The target was a bacterial toxin of the RelE/ParE family, from a type II toxin-antitoxin system. Its sequence was: MSGRYRIFETSQFLEKLEHQGFKGRKEKIKLKLAEYVYPQLKEEPHYGLNIKKLHGKYNEVWRYRIGDWRFFYSIDEKEKILSMLTVKERGESY

The site lay across a set of β-strands and the adjoining helices and loops, where hydrophobic side chains were interspersed with serines and acidic residues. The binder was a nanobody, numbered here sequentially rather than by an antibody scheme, and it began as: EVQLLESGGGLVQPGGSLRLSCAASGFTSRVYEDSWVRQAPGKGPEWVSGILGYNGFKYYADSVKGRFTISRDNSKNTLYLQMNSLRAEDTAVYYCARDQPVVDYGRSDYRGQGTLVTVSS

A model of the two together, with the target as the first chain:
Amino acid sequence: MSGRYRIFETSQFLEKLEHQGFKGRKEKIKLKLAEYVYPQLKEEPHYGLNIKKLHGKYNEVWRYRIGDWRFFYSIDEKEKILSMLTVKERGESY
Amino acid sequence: EVQLLESGGGLVQPGGSLRLSCAASGFTSRVYEDSWVRQAPGKGPEWVSGILGYNGFKYYADSVKGRFTISRDNSKNTLYLQMNSLRAEDTAVYYCARDQPVVDYGRSDYRGQGTLVTVSS
């Protein structure tokens, strides 16, 4: 099923998945991305109960929340591409 | 043909500055990520910095935050890395790389030959 947007995983996003904090959980995170995050974002990345546009910069950074994970992305509307910027786990920083 | 060409490396004292350049040619996509990766003698590659071409969003490894600045001149199709407050541990061959959206889960399909930066007293 083809969506309206394509996903581009940035070097920072990939580096975060390969490094401490997420290395041992990379496969679990990839499963969540494939089953839940990417199907939703490919169809509609601006609206959803788990989607928020961040303050201070118009349309530059968006956040997708699922469980304890927060995914940050930007949108190129002309090319219909989402760039995944980074991932954070709620509570790990606290 | 797609090409990336690094320049600007050299010998510099600790605390000094250097600006690296990476000229790109043969690319046609508007959406891409440019990045710098370095490899110190006897070590594996280390990601340094990246920039999204379409919106200019920049990001840095913790080891270089506050000292290095990535930038891009779209009119010249050239990527830069301004390196300030250089330290001996910044000694490495620096490579630029470009990734495009048709490559899922990849860091880079393209990289240059590298430019050597030596930070020594």

Every structure and every statement about binding below came from computational prediction, not measurement. Each mutant was made from, and compared with, the best design so far, called the parent.

The first mutant, Tyr59Lys in CDR2, ranked far worse than the starting design. The tyrosine had rested against target Gln12, and with lysine the nanobody could not be placed reliably. A flexible, charged chain was probably a poor substitute for the ring's flat surface.

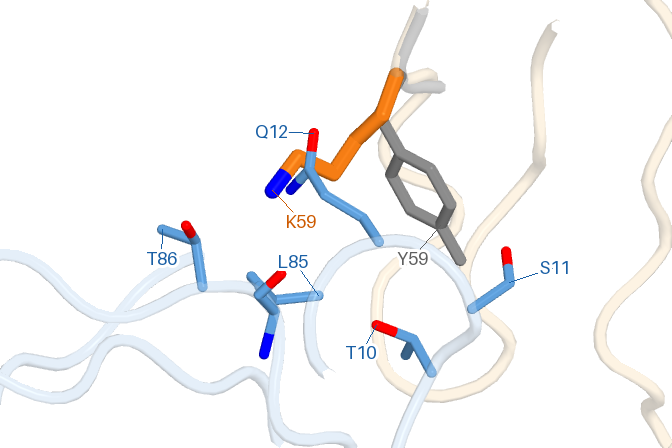
Tyr59Lys laid onto the parent's pose, with the old side chain gray, the new one orange and target residues, including Thr10 and Gln12, blue. The close-ups each come from a single predicted structure, whose polar contacts are dashed; only those that persist from model to model count as bonds in the text.

Arg30Lys and Ser35Met in CDR1, with Phe57Asn in CDR2, ranked worse. Arg30 had formed salt bridges with target Asp76 and Glu79, Ser35 had grazed target Ser11, and Phe57 had covered target Val61 and Leu85. No dependable pose emerged, and the cost could not be assigned to one swap.

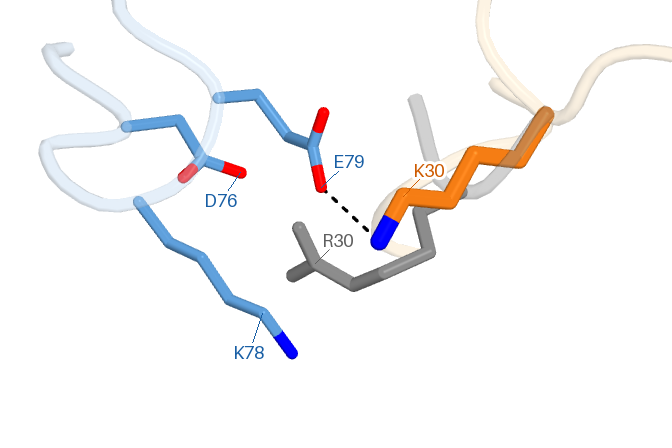
Arg30Lys beside target Asp76, Lys78 and Glu79.

Pro101Tyr in CDR3 left the ranking about level, and the parent was retained. Proline had touched target Ile81, whereas tyrosine leaned on target Arg6, and binder Tyr105 lost contact with target Glu9. The gains and losses appeared to cancel.

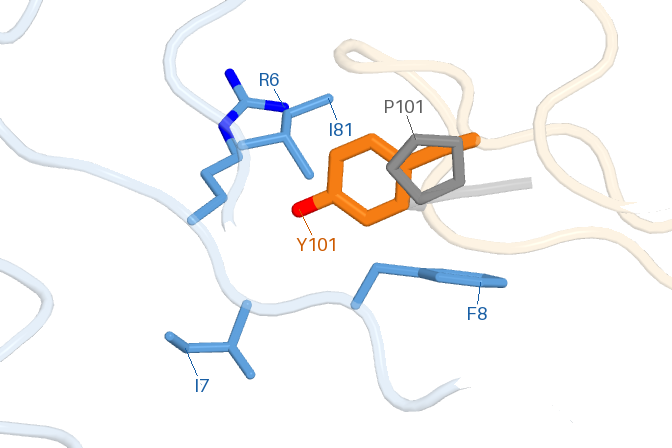
Pro101Tyr near target Arg6, Phe8 and Ile81.

A mutant combining Val31Lys in CDR1 with Gly50His and Leu52Ser in CDR2 was far less likely to bind, by the model. Val31 had lain against target Asp76, Glu79 and Ile81, Gly50 close to target Ser11, and Leu52 against target Thr10. Crowding or lost packing may have contributed, but the new pose was too uncertain to tell.

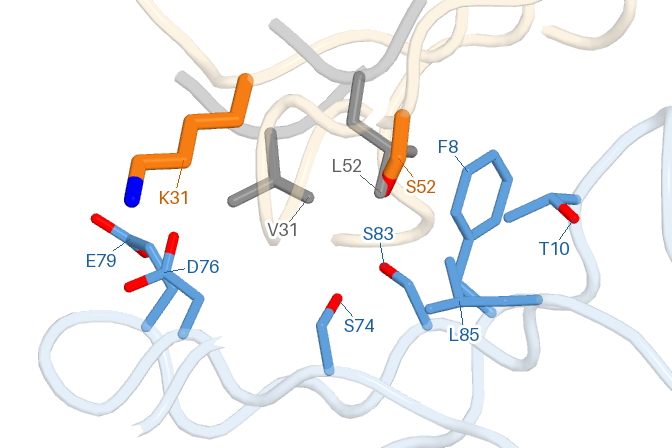
Leu52Ser and Val31Lys laid onto the parent's pose, near target Thr10, Asp76 and Glu79.

Val102Trp in CDR3 ranked better and became the parent. Valine had scarcely reached target Arg6, while the broad indole lay against target Phe8 and Ile81, plausibly burying more of this hydrophobic patch. The pose shifted too: binder Tyr32 joined the same patch, and binder Tyr54 gained a hydrogen bond to the backbone of target Ile75. Binder Arg30 lost its salt bridge to target Asp76 but escaped the like charge of target Lys78, and binder Val31 left target Ile81.

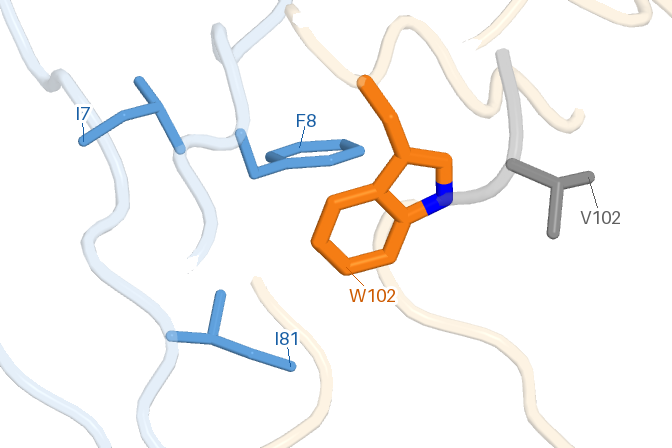
Val102Trp near target Ile7, Phe8 and Ile81, with the old binder laid onto the new pose.

Pro101Gly ranked far worse. In the shifted pose, proline had nestled against target Phe8 and Leu14, its backbone hydrogen-bonded to that of target Glu9. The mutant had no trustworthy pose, perhaps because this version of the loop depended on proline's packing or stiffness.

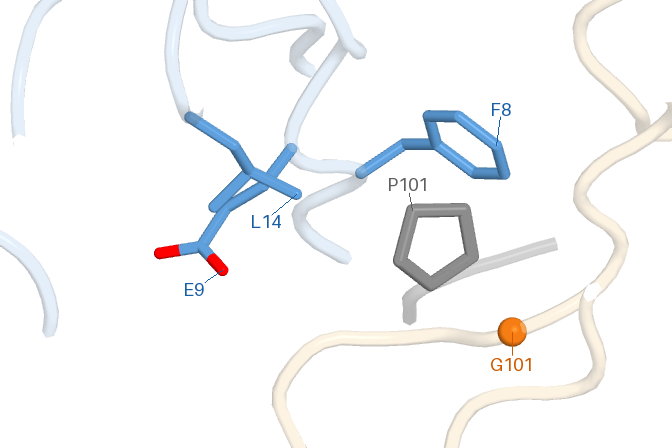
Pro101Gly beside target Phe8, Glu9 and Leu14.

With Val31Arg, the model judged binding less likely. Valine no longer had a steady contact, whereas arginine reached target Ile81 and formed a salt bridge with target Glu79. However, it approached the positive target Arg6, binder Arg30 lost its own bridge to Glu79, and binder Tyr32 left the hydrophobic patch. The new contacts seemed to come at the neighbors' expense.

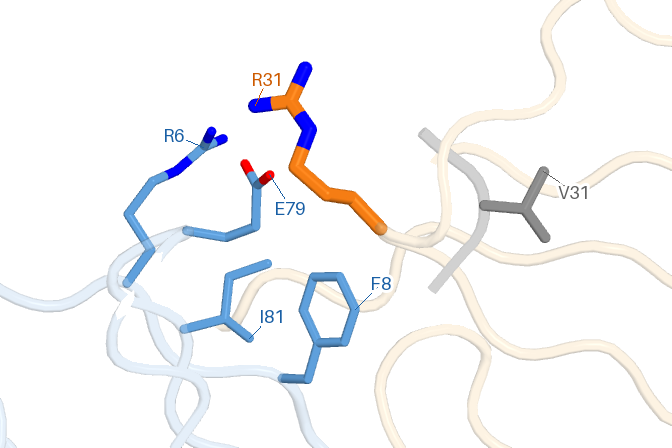
Val31Arg near target Arg6, Glu79 and Ile81, with the old binder laid onto the new pose.

Val31Arg, Gln100Gly and Pro101Gly together ranked better, and all were carried forward. Arg31 found no steady partner, and binder Arg30 again lost its bridge to target Glu79. Where Gln100 had brushed target Phe8, Gly100 skimmed the target from Phe8 to Ser11 and at Leu14. Gly101 gave up proline's packing but kept the backbone bond to target Glu9. Since Val31Arg and Pro101Gly had each ranked worse alone, context evidently mattered: adjacent glycines may have let CDR3 settle along the target strand.

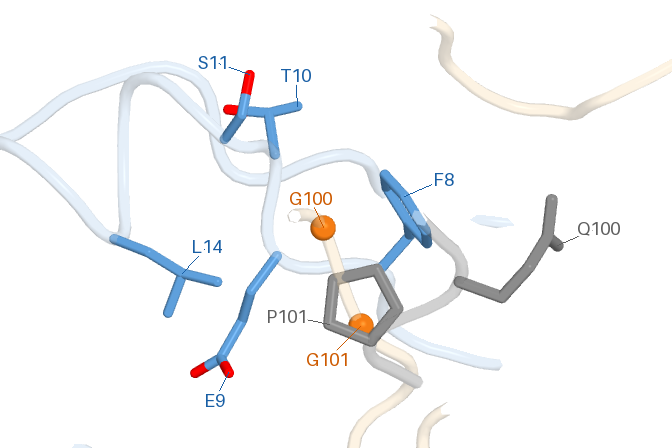
Pro101Gly and Gln100Gly alongside target Phe8, Glu9, Ser11 and Leu14.

Tyr54Gln in CDR2 ranked worse. Tyrosine had hydrogen-bonded to target Ser74 and the Ile75 backbone while lying against Ile75 and Asp76. Glutamine, though polar, held no steady contact, suggesting that the ring's reach and rigidity mattered. New packing by binder Phe57 and Arg107 did not compensate.

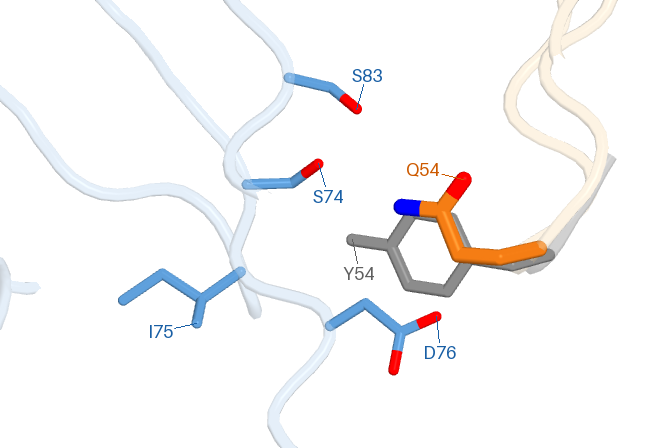
Tyr54Gln beside target Ser74, Ile75 and Asp76.

The CDR1 swap Tyr32Arg ranked about the same and was not kept. Arginine preserved the packing against target Phe8 and Ile81, and replaced a hydrogen bond to target Ser83 with a salt bridge to target Asp76, apparently an even trade.

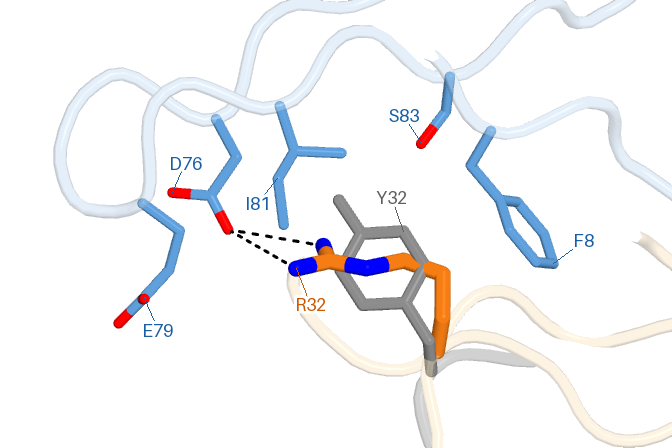
Tyr32Arg among target Phe8, Asp76, Ile81 and Ser83.

Gly101Trp made binding far less likely, by the model. The backbone bond to target Glu9 survived and the indole added contact with target Leu14, while binder Tyr32 lost its hydrogen bond to target Ser83. These modest changes did not explain so large a fall.

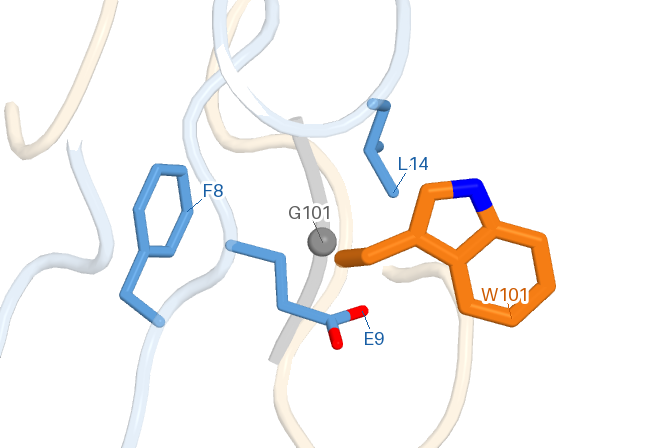
Gly101Trp near target Phe8, Glu9 and Leu14.

Gly100Ala ranked worse. Glycine's light contact along the target shrank to Phe8 alone, and binder Tyr54 lost its bond to the backbone of target Ile75. Even a methyl group may have disturbed the loop's close approach.

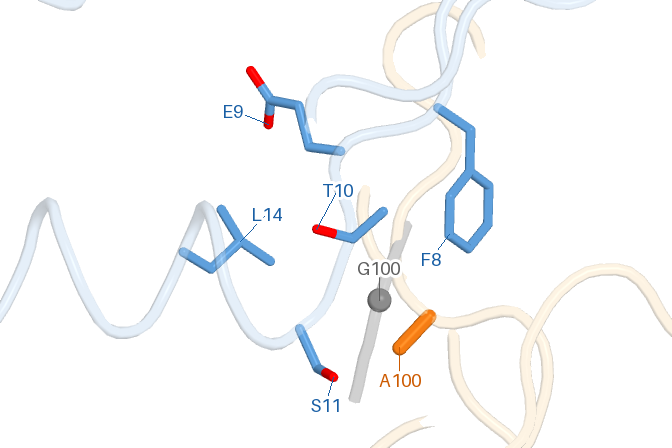
Gly100Ala alongside target Phe8, Thr10, Ser11 and Leu14.

The mutant carrying Phe57Leu, Gly100Asp and Arg107Tyr ranked far worse. It removed the ring over target Val61 and Leu85, put a charge where glycine had skimmed the surface, and replaced a CDR3 arginine that grazed target Leu14. The model found no convincing pose, and the effects could not be separated.

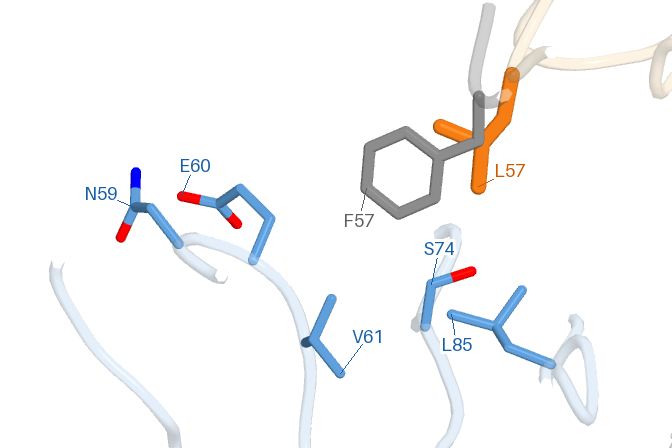
Phe57Leu near target Val61, Ser74 and Leu85.

Ser29Phe in CDR1, with Tyr54Asn and Asn55Gly in CDR2, ranked worse. Position 29 had no steady contact before or after, and Gly55 lost a slight touch on target Ser74. Asn54 hydrogen-bonded to target Asp76 in place of tyrosine's broader contacts, while binder Phe57 gained packing against target Glu60 and Ser74. Losing the tyrosine was a plausible cause, though not isolated here.

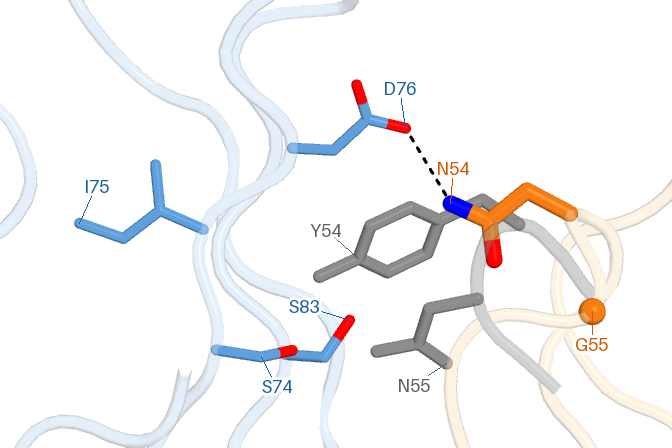
Tyr54Asn and Asn55Gly beside target Ser74, Ile75 and Asp76.

By the model, Ser35Asn was less likely to bind. Asparagine hydrogen-bonded to target Ser11, which serine had only grazed, and so did the backbone of binder Gly100. Yet the binder's framework residue Trp47 lost its bond to Ser11, so the new partners may have displaced a better one.

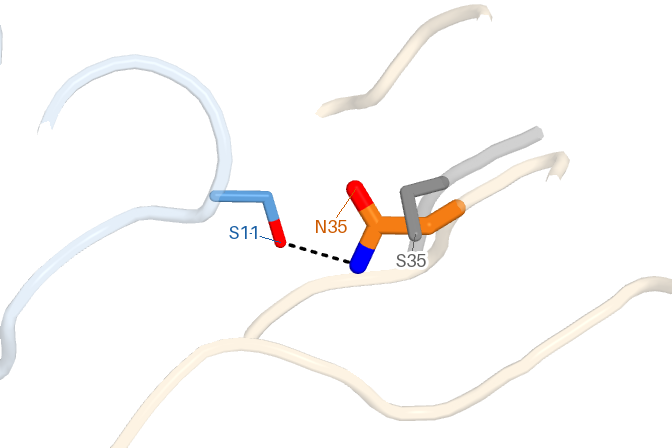
Ser35Asn next to target Ser11.

Tyr54Trp ranked worse. The indole lay against target Phe8, Asp76 and Ile81 but lacked tyrosine's hydrogen bonds. Binder Tyr32 lost its hold on target Phe8, Ile81 and Ser83, as though displaced by the larger ring. Binder Arg31 gained a salt bridge to target Glu79 but came near the like charge of target Arg6.

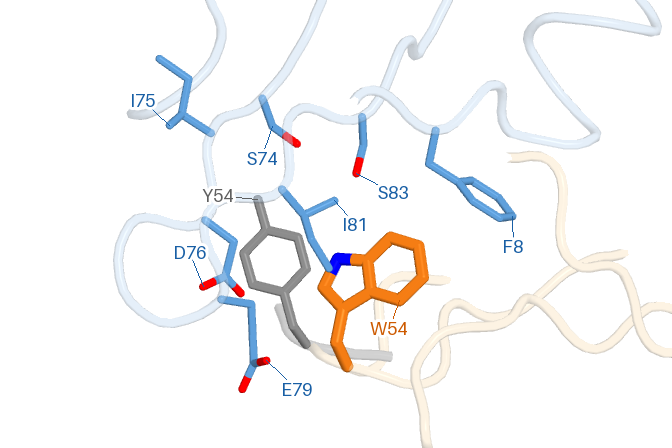
Tyr54Trp among target Phe8, Ser74, Asp76 and Ile81.

Tyr54Leu also ranked below the parent. Leucine could not supply tyrosine's hydrogen bonds to target Ser74 and Ile75, and merely brushed target Glu79. Hydrophobicity alone seemed insufficient here.

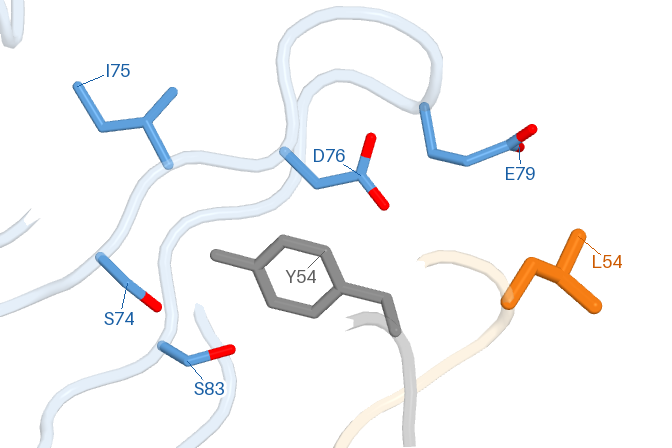
Tyr54Leu near target Ser74, Ile75, Asp76 and Glu79.

Combining Tyr54Leu, Phe57Met and Tyr59Thr gave a mutant that ranked far worse. Leu54 had no steady contact, Met57 kept only a trace of the ring's contact with target Leu85, and Thr59 hardly reached target Gln12, where tyrosine had covered Thr10 and Gln12. Binder Leu52 also left target Ser83. The larger fall than with Tyr54Leu alone suggested that one or both of the other rings mattered.

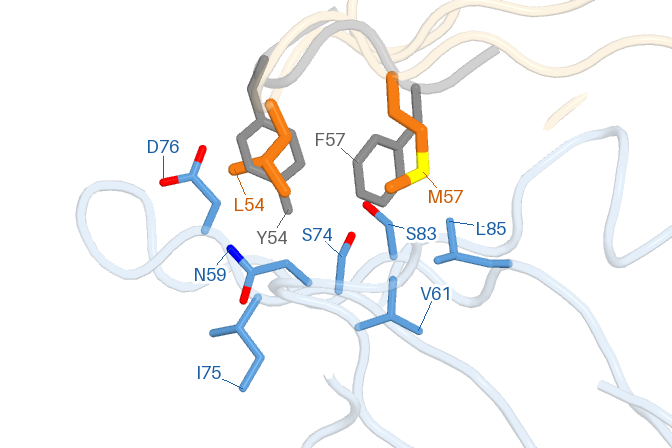
Tyr54Leu and Phe57Met near target Val61, Ser74, Asp76 and Leu85.

Asp99Val in CDR3 was more likely to bind, by the model, and was kept. Aspartate had made only glancing contact with target Ser11 and Leu14, whereas valine packed against Ser11. A compact, neutral side chain may have fitted more snugly while avoiding the cost of partly burying a charge.

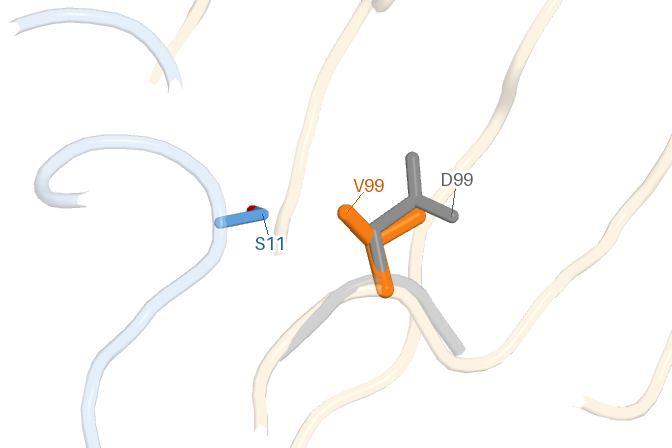
Asp99Val next to target Ser11.

This last mutant was the best overall, carrying Val31Arg, Asp99Val, Gln100Gly, Pro101Gly and Val102Trp. It ranked far better than the start, with a moderately confident predicted interface. Its sequence was: EVQLLESGGGLVQPGGSLRLSCAASGFTSRRYEDSWVRQAPGKGPEWVSGILGYNGFKYYADSVKGRFTISRDNSKNTLYLQMNSLRAEDTAVYYCARVGGWVDYGRSDYRGQGTLVTVSS

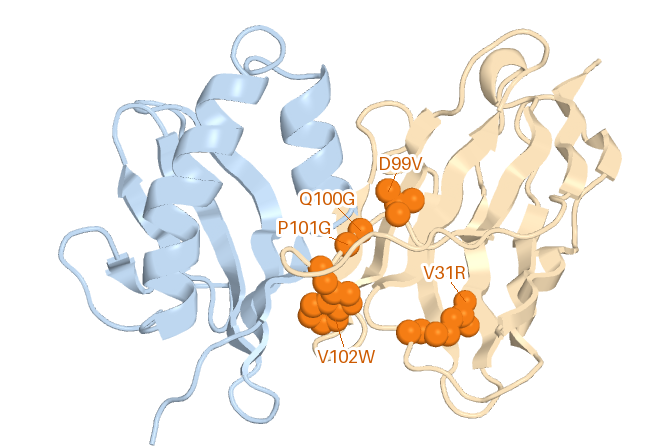
The final complex, with the target pale blue, the binder pale orange and the side chains that differ from the start as orange spheres.

The predictions favored a binder that covered target Phe8 and Ile81 with Trp102 and with tyrosine, or about equally arginine, at position 32. They favored an aromatic CDR2: Tyr54 bonding to target Ser74 and Ile75, Phe57 over target Val61 and Leu85, and Tyr59 against target Thr10 and Gln12. In CDR3 they preferred valine at 99 and glycines at 100 and 101 together, with the backbones of Gly101 and Val103 bonded to those of target Glu9 and Ile7. Binder Glu33 and Trp47 held target Ser11, and binder Arg30 and Asp104 paired with target Glu79 and Lys42, although no swap tested these residues individually.

The predictions disfavored replacing Tyr54, stripping CDR2 of its rings, and adding side chains to the glycine pair. Nor did they reward a new salt bridge or hydrogen bond when it cost a neighboring residue its established contacts.